# Side-chain changes at a nanobody interface with a DUF2442 domain-containing protein

The binder, a nanobody, covers a largely hydrophobic surface of a DUF2442 domain-containing protein, formed by a loop, the helix that follows it and neighbouring strands. All structures and effects here are computed predictions, without experimental confirmation.

Target sequence: MMPMLSIKVTKVIPLANLRLLVFFENDVSKLFDVADFIAECPEFELLRDPAIFQMVSVEPGGYGISWTEELDCSEGELWERGTEIPLTAADFEALSEHERKTNMKKAS

Starting binder: QLQLVESGGGLVQAGGSMRLSCAASRNIGTFVMGWHRQAPGKQRELVAKIILDLIDYADSVKGRFTISRDNTKNTVYLQMNSLKVEDTAVYYCAAVRISSDEFYWGQGTQVTVSS

Co-folded model of the target and the binder:
């Protein structure tokens, strides 16, 4: 596809098994498999360390994500490589809030 | 893993009704279940979902579509009434369980509404 439209990232959530849940400004969410990314870019091998993987955040302006100053991934790569999932940002927030309240209730 | 298989789509005249089914390969009682659709050249959009204890519909289908589920049959339904040409799309069943990081789409079923 010839037009290079940039779709900004609004939120990123690290998941188990080297996966990311990535939310975009057009209300699309995608699952991104970091293990596949590491296989192509060996310098990212440090991401297999959970302490480093959990450091992920959205870069200023939404132009990608970073784990460290040296380990980052562009919004274009996240969009192109990610697999769309059936979840909106609003749904994620509502489900996470409910789950947190339910787990606190069970633990108490 | 969870497999979702949609059925019940086809050709229907405007003003008609159609019921879609989504058979799941295992128990869906702990999943958020929903229906999405994608018309040609358009982004996939939510149609209806059962989230927590609430049912939510896209504004364009409120009053015409009804989502329901039967956990004993591992099945979710979408009853579509008063169909319009703009309801023409591929309809996808969806399942989400955040506590286990599980997200699934069915393969889709085509609904075509002719005038």
């Amino acid at each position: 596809m010839m037009p290079m439209l940039s779709i900004k990232v609004t939120k990123v959530i690290p998941l188990a098994n080297l996966r990311l849940l990535v939310f975009f400004e057009n209300d699309v969410s995608k699952l991104f498999d970091v293990a596949d990314f590491i296989a192509e870019c060996p310098e990212f091998e440090l991401l297999r360390d959970p302490a480093i993987f959990q450091m992920v955040s959205v870069e200023p302006g939404g132009y990608g994500i970073s784990w460290t100053e040296e380990l980052d991934c562009s919004e274009g790569e996240l969009w192109e490589r990610g697999t769309e999932i059936p979840l909106t940002a609003a749904d994620f927030e509502a489900l996470s809030e409910h789950e947190r309240k339910t787990n606190m209730k069970k633990a108490s | 893993q969870l497999q979702l298989v949609e059925s019940g789509g086809g050709l229907v005249q405007a003003g008609g009704s159609m019921r879609l089914s989504c058979a799941a390969s295992r128990n869906i009682g702990t999943f958020v279940m929903g229906w999405h659709r994608q018309a040609p050249g358009k982004q996939r959009e939510l149609v209806a979902k059962i989230i927590l204890d609430l049912i939510d519909y896209a504004d364009s289908v409120k009053g015409r579509f009804t989502i329901s589920r039967d956990n004993t049959k591992n099945t979710v339904y979408l009853q579509m009434n008063s169909l319009k040409v703009e309801d023409t799309a591929v309809y996808y069943c969806a399942a989400v369980r955040i506590s286990s990081d599980e997200f699934y789409w069915g393969q889709g079923t085509q609904v075509t509404v002719s005038s």

Numbering is sequential along each chain and follows no antibody scheme. Initially, binder residues H36, A94, V96, F103 and W105 gather around target loop residues I85 and P86, while binder V32, I51, L52 and I98 meet L95 on the target helix. Each variant carries one change to the binder and is compared with the reference, the best design up to that point.

## 1. F103P

The binder bearing F103P is predicted to hold the target less well than the starting design. In CDR3, F103 rests against target I85, whereas the proline variant has no reliable pose. Losing the aromatic ring and constraining the backbone may both contribute.

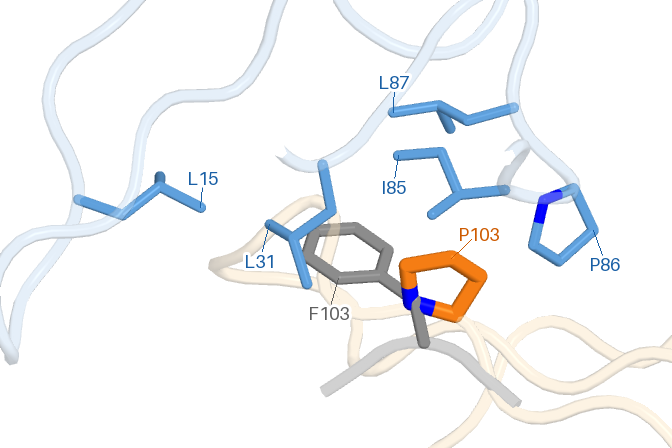
F103P overlaid on the reference pose near target I85, P86 and L87, with the old side chain gray, the new one orange and target residues blue. Throughout, dashed lines are the polar contacts of just the one model drawn; a bond that most other predictions lack is treated as absent in the text.

## 2. S99G

The modelled interface after S99G is plausibly less stable. This CDR3 serine only grazes target E99, yet with glycine the binder's placement becomes uncertain. So light a contact explains little, although added loop flexibility could matter.

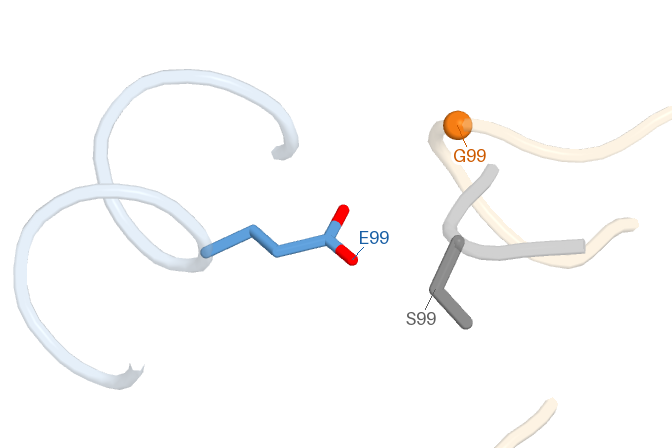
S99G overlaid on the reference pose beside target E99.

## 3. L52T

L52T improves predicted affinity, and the variant becomes the reference. The CDR2 leucine lies against target L95, while the smaller, more polar threonine makes no persistent target contact. Binder I51 also loses its packing against target D91. These losses do not explain the gain.

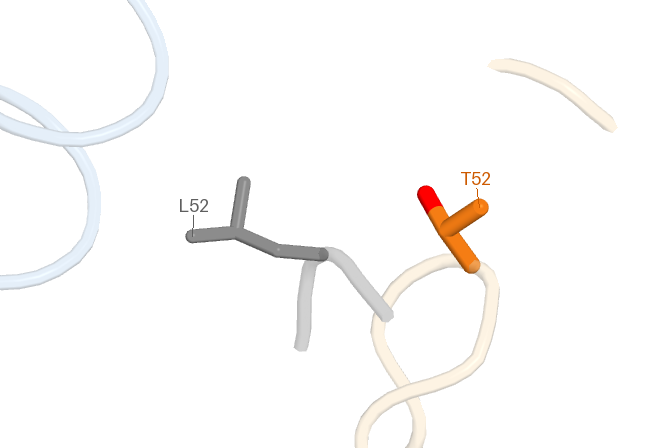
L52T, with the old binder overlaid on the new pose and no target residue close enough to draw.

## 4. F103Y

Once F103Y is introduced, the nanobody is expected to bind far more weakly. Phenylalanine contacts target I85, but the tyrosine variant cannot be placed with confidence. Tyrosine adds only a hydroxyl, which suggests that this nonpolar site accommodates extra polarity or length poorly.

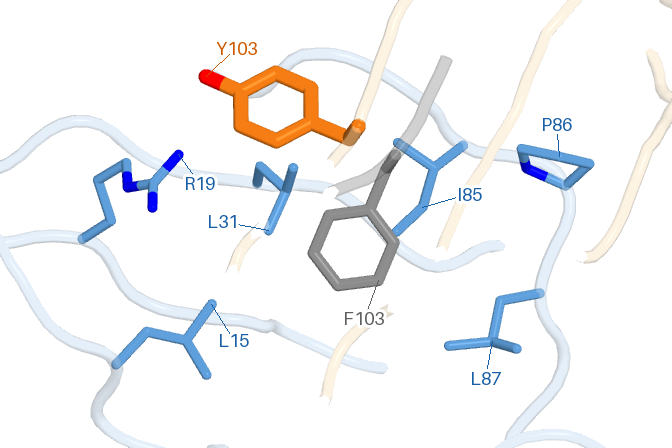
F103Y among target L15, R19, L31, I85, P86 and L87.

## 5. K49R

K49R is computed to enhance affinity and joins L52T in the reference. Both lysine and arginine at this CDR2 position form a salt bridge with target D91, and binder V96 now also reaches target L87. Arginine's broader charged group may preserve the pairing in a geometry that lets the neighbouring hydrophobic surfaces settle together.

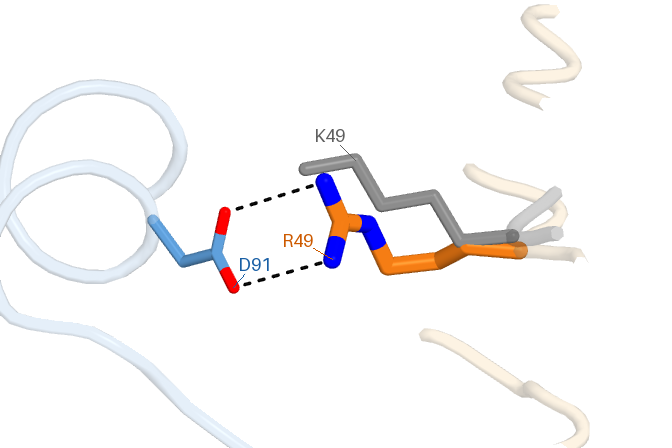
K49R beside target D91.

## 6. V96R

With V96R, the binder is predicted to adhere far less well than the reference. The CDR3 valine sits against target P86 and L87, and no dependable pose emerges with arginine. A long, charged side chain probably fits badly against this nonpolar stretch of loop.

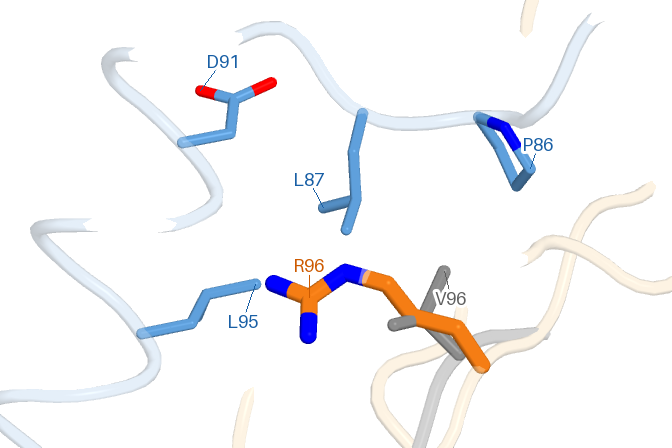
V96R overlaid on the reference pose near target P86, L87, D91 and L95.

## 7. F103L

The computed interface after F103L is plausibly much less stable. In the current reference, F103 touches target L21, I85 and L87, whereas leucine leaves the binding arrangement unresolved. Hydrophobicity alone appears insufficient, and the flat ring may be needed to span strand and loop.

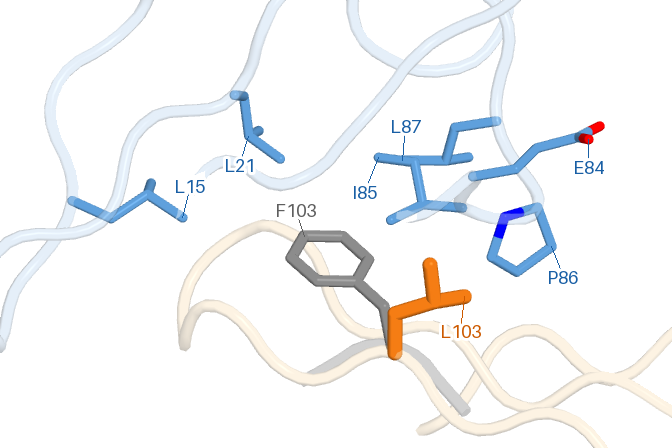
F103L overlaid on the reference pose near target L15, L21, I85 and L87.

## 8. D101K

D101K greatly weakens predicted affinity. Lysine keeps this CDR3 position's contact with target L15 but loses the backbone hydrogen bond to target R19, and binder I98 parts from target L87. Replacing a negative charge with a positive one near the target arginine may displace the binder loop.

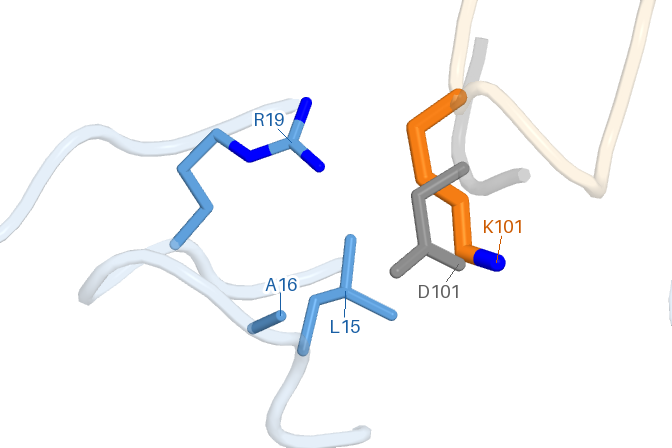
D101K beside target L15, A16 and R19.

## 9. V32A

With V32A in place, modelled binding is neither clearly tighter nor weaker, and the reference keeps valine. Either side chain at this CDR1 position touches target L95. Binder R49 gains packing against target D91, while binder V96 loses target L87. Valine's extra bulk seems dispensable here.

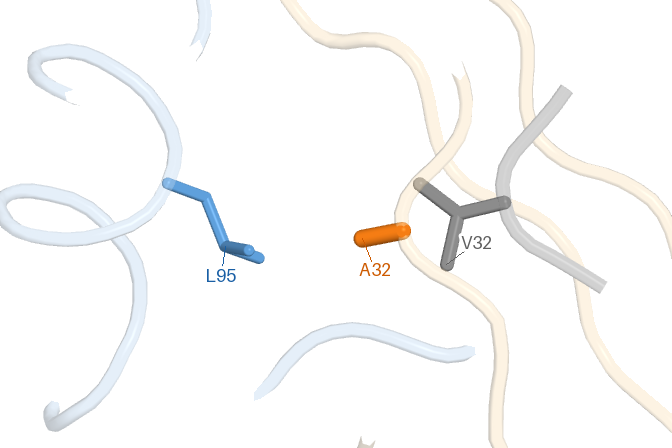
V32A beside target L95.

## 10. F103W

F103W is predicted to be strongly affinity-reducing. The phenylalanine contacts with target L21, I85 and L87 give way to an uncertain pose. Tryptophan is aromatic but larger, so this result, with those for proline, tyrosine and leucine, points to a site that selects for phenylalanine's size and shape.

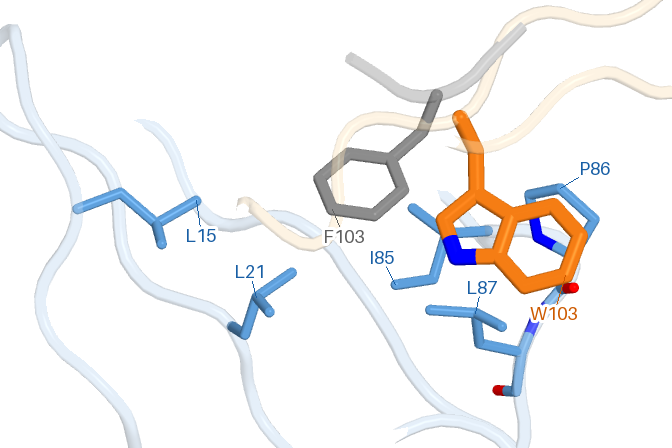
F103W overlaid on the reference pose near target L15, L21, I85 and L87.

## 11. S99H

The binder carrying S99H is expected to grip the target less well than the reference. Serine at this stage makes a backbone hydrogen bond to target E99. Histidine retains it and adds further hydrogen bonding to the same residue, so the contacts do not account for the decline.

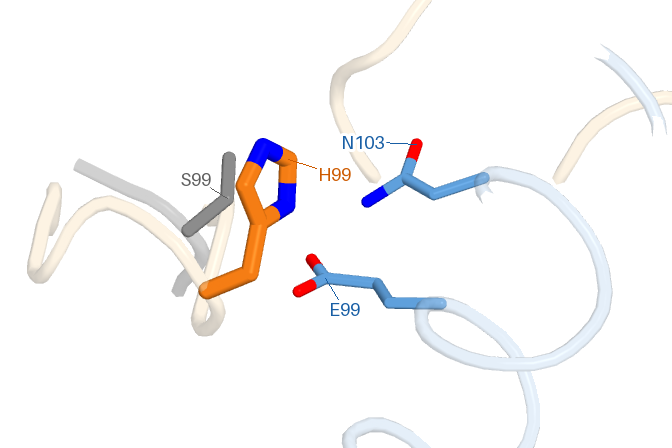
S99H near target E99 and N103.

## 12. D101A

After D101A, the predicted interface is plausibly less stable. Alanine preserves the contact with target L15 and the backbone hydrogen bond to target R19. Binder F103 gains target L15 and L31, but binder V96 and I98 both lose target L87. Together with the larger penalty for lysine, this suggests that negative charge helps position CDR3.

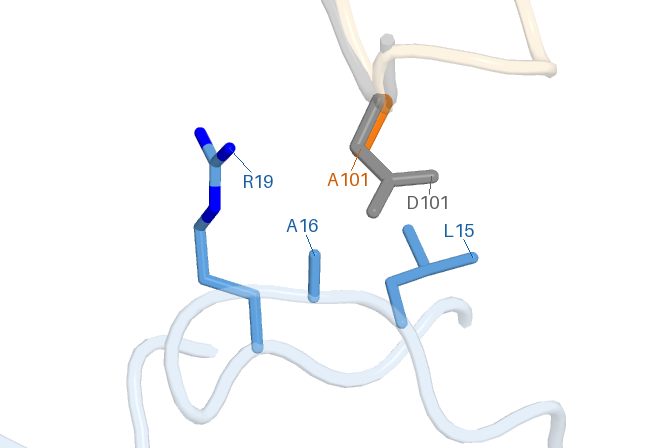
D101A beside target L15, A16 and R19.

## 13. I98N

I98N sharply lowers computed affinity. The CDR3 isoleucine nestles among target L87, F92 and L95, where loop meets helix, and the asparagine variant has no trustworthy placement. Burying a polar amide among these side chains would probably cost hydration without supplying hydrogen-bond partners.

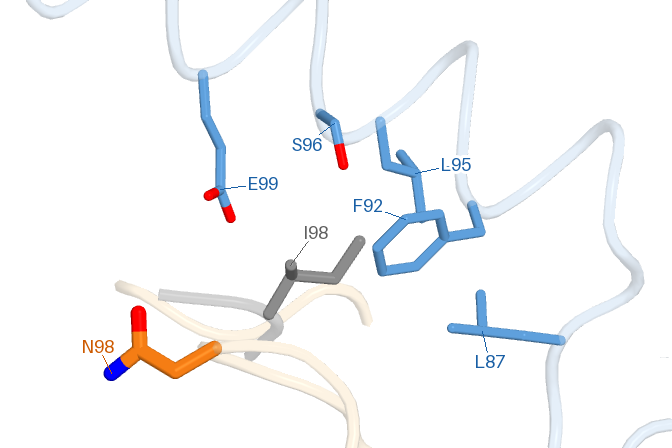
I98N overlaid on the reference pose near target L87, F92 and L95.

## 14. V96Y

Once it carries V96Y, the nanobody becomes a much weaker binder in the prediction. Tyrosine keeps valine's contacts with target P86 and L87 and extends to target L95, so the contacts alone leave the loss unexplained. Since arginine also fares poorly, space at this position may be limited.

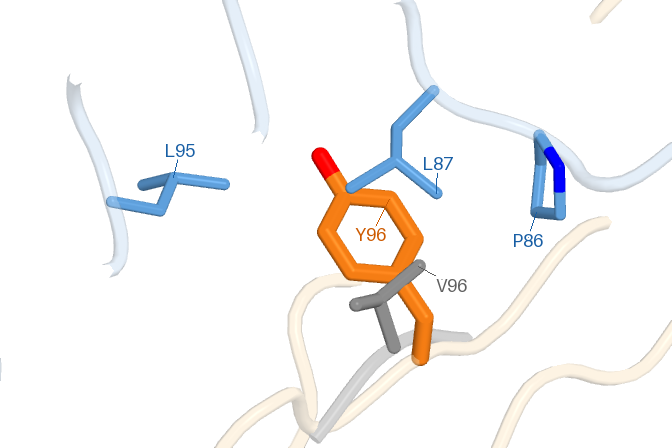
V96Y against target P86, L87 and L95.

## 15. I98Y

I98Y is modelled as strongly affinity-reducing. Tyrosine retains target F92 and L95 and reaches target L15 and E99, but both it and binder V96 lose target L87. Elsewhere, binder R49 gains packing against target D91, binder T52 meets target H98, and binder D101 forms a salt bridge with target R19. These additions apparently cannot replace the compact aliphatic fit of isoleucine.

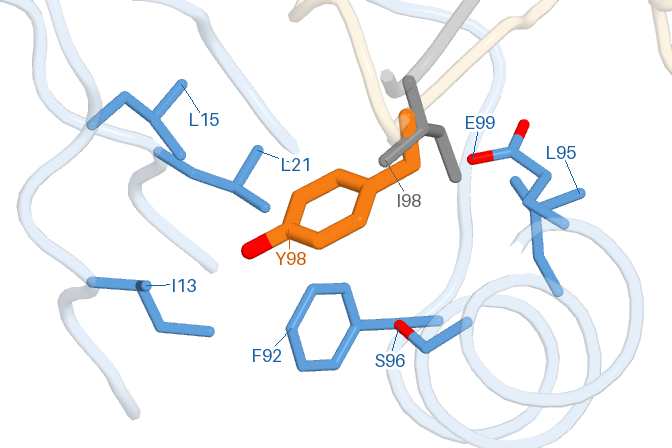
I98Y among target L15, F92, L95 and E99.

## 16. R49G

The binder bearing R49G is predicted to hold the target far less well than the reference. Glycine has no side chain to maintain the salt bridge with target D91, and the pose becomes poorly defined. This is consistent with a positive charge here anchoring the helix, though greater backbone freedom may also play a part.

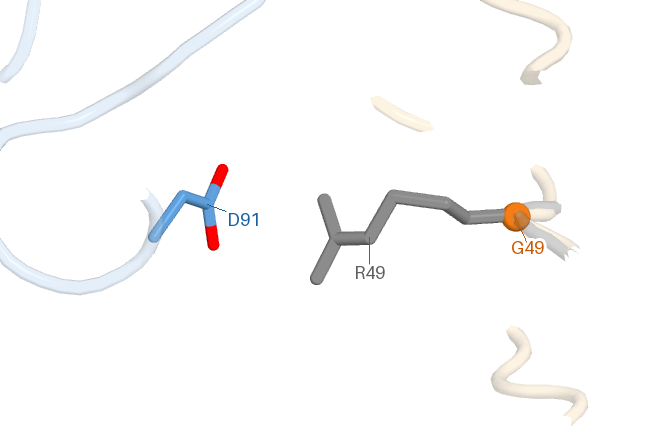
R49G overlaid on the reference pose beside target D91.

## 17. L54S

The modelled interface after L54S is plausibly more stable, and the change is carried forward. Neither leucine nor serine at this CDR2 position touches the target consistently, but binder R49 gains a hydrogen bond to the backbone of target P86. The benefit may therefore be indirect, through a small adjustment of CDR2.

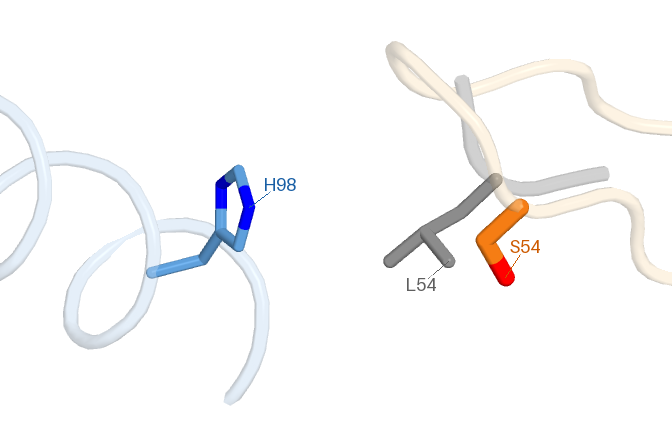
L54S near target H98.

## Resulting design and interface preferences

The best design combines L52T, K49R and L54S. Its predicted binding is far better than that of the starting binder, and its interface is modelled with confidence.

Final binder: QLQLVESGGGLVQAGGSMRLSCAASRNIGTFVMGWHRQAPGKQRELVARIITDSIDYADSVKGRFTISRDNTKNTVYLQMNSLKVEDTAVYYCAAVRISSDEFYWGQGTQVTVSS

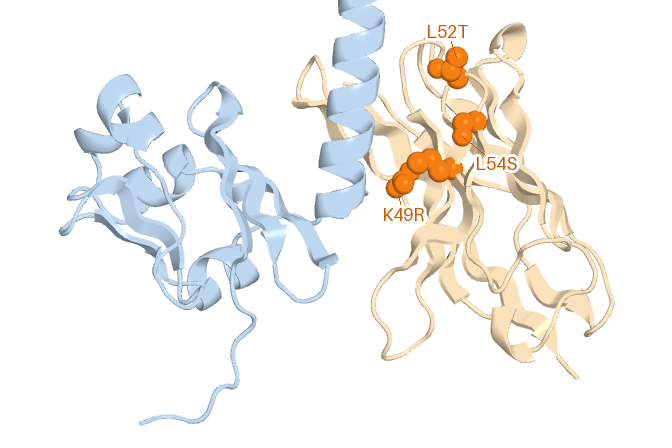
The whole final complex, with the target pale blue, the binder pale orange and the side chains changed by K49R, L52T and L54S as orange spheres.

The predictions favor a closely fitted hydrophobic core in CDR3: a small branched V96 against target P86 and L87, an aliphatic I98 among target L87, F92 and L95, and the plain phenyl ring of F103 across target L21, I85 and L87. Binder H36, A94 and W105 also cover the target loop, while binder Q43 and R44 make polar contacts with target N26 and E84, respectively. None of these supporting positions is tested by a variant.

Around the core, the predictions favor arginine at binder position 49, pairing with target D91 and the P86 backbone, aspartate at 101 near target L15 and R19, and serine at 99 beside target E99. Small polar residues are preferred to leucine at binder positions 52 and 54, although they make no lasting target contact, and position 32 accepts valine or alanine.

The changes to avoid in the binder are bulky replacements at 96, 98 or 103, polar groups within that core, leucine or proline at 103, glycine or histidine at 99, and loss of the positive charge at 49 or the negative charge at 101. On this surface, predicted affinity appears to depend more on side-chain fit and charge than on reaching additional target residues.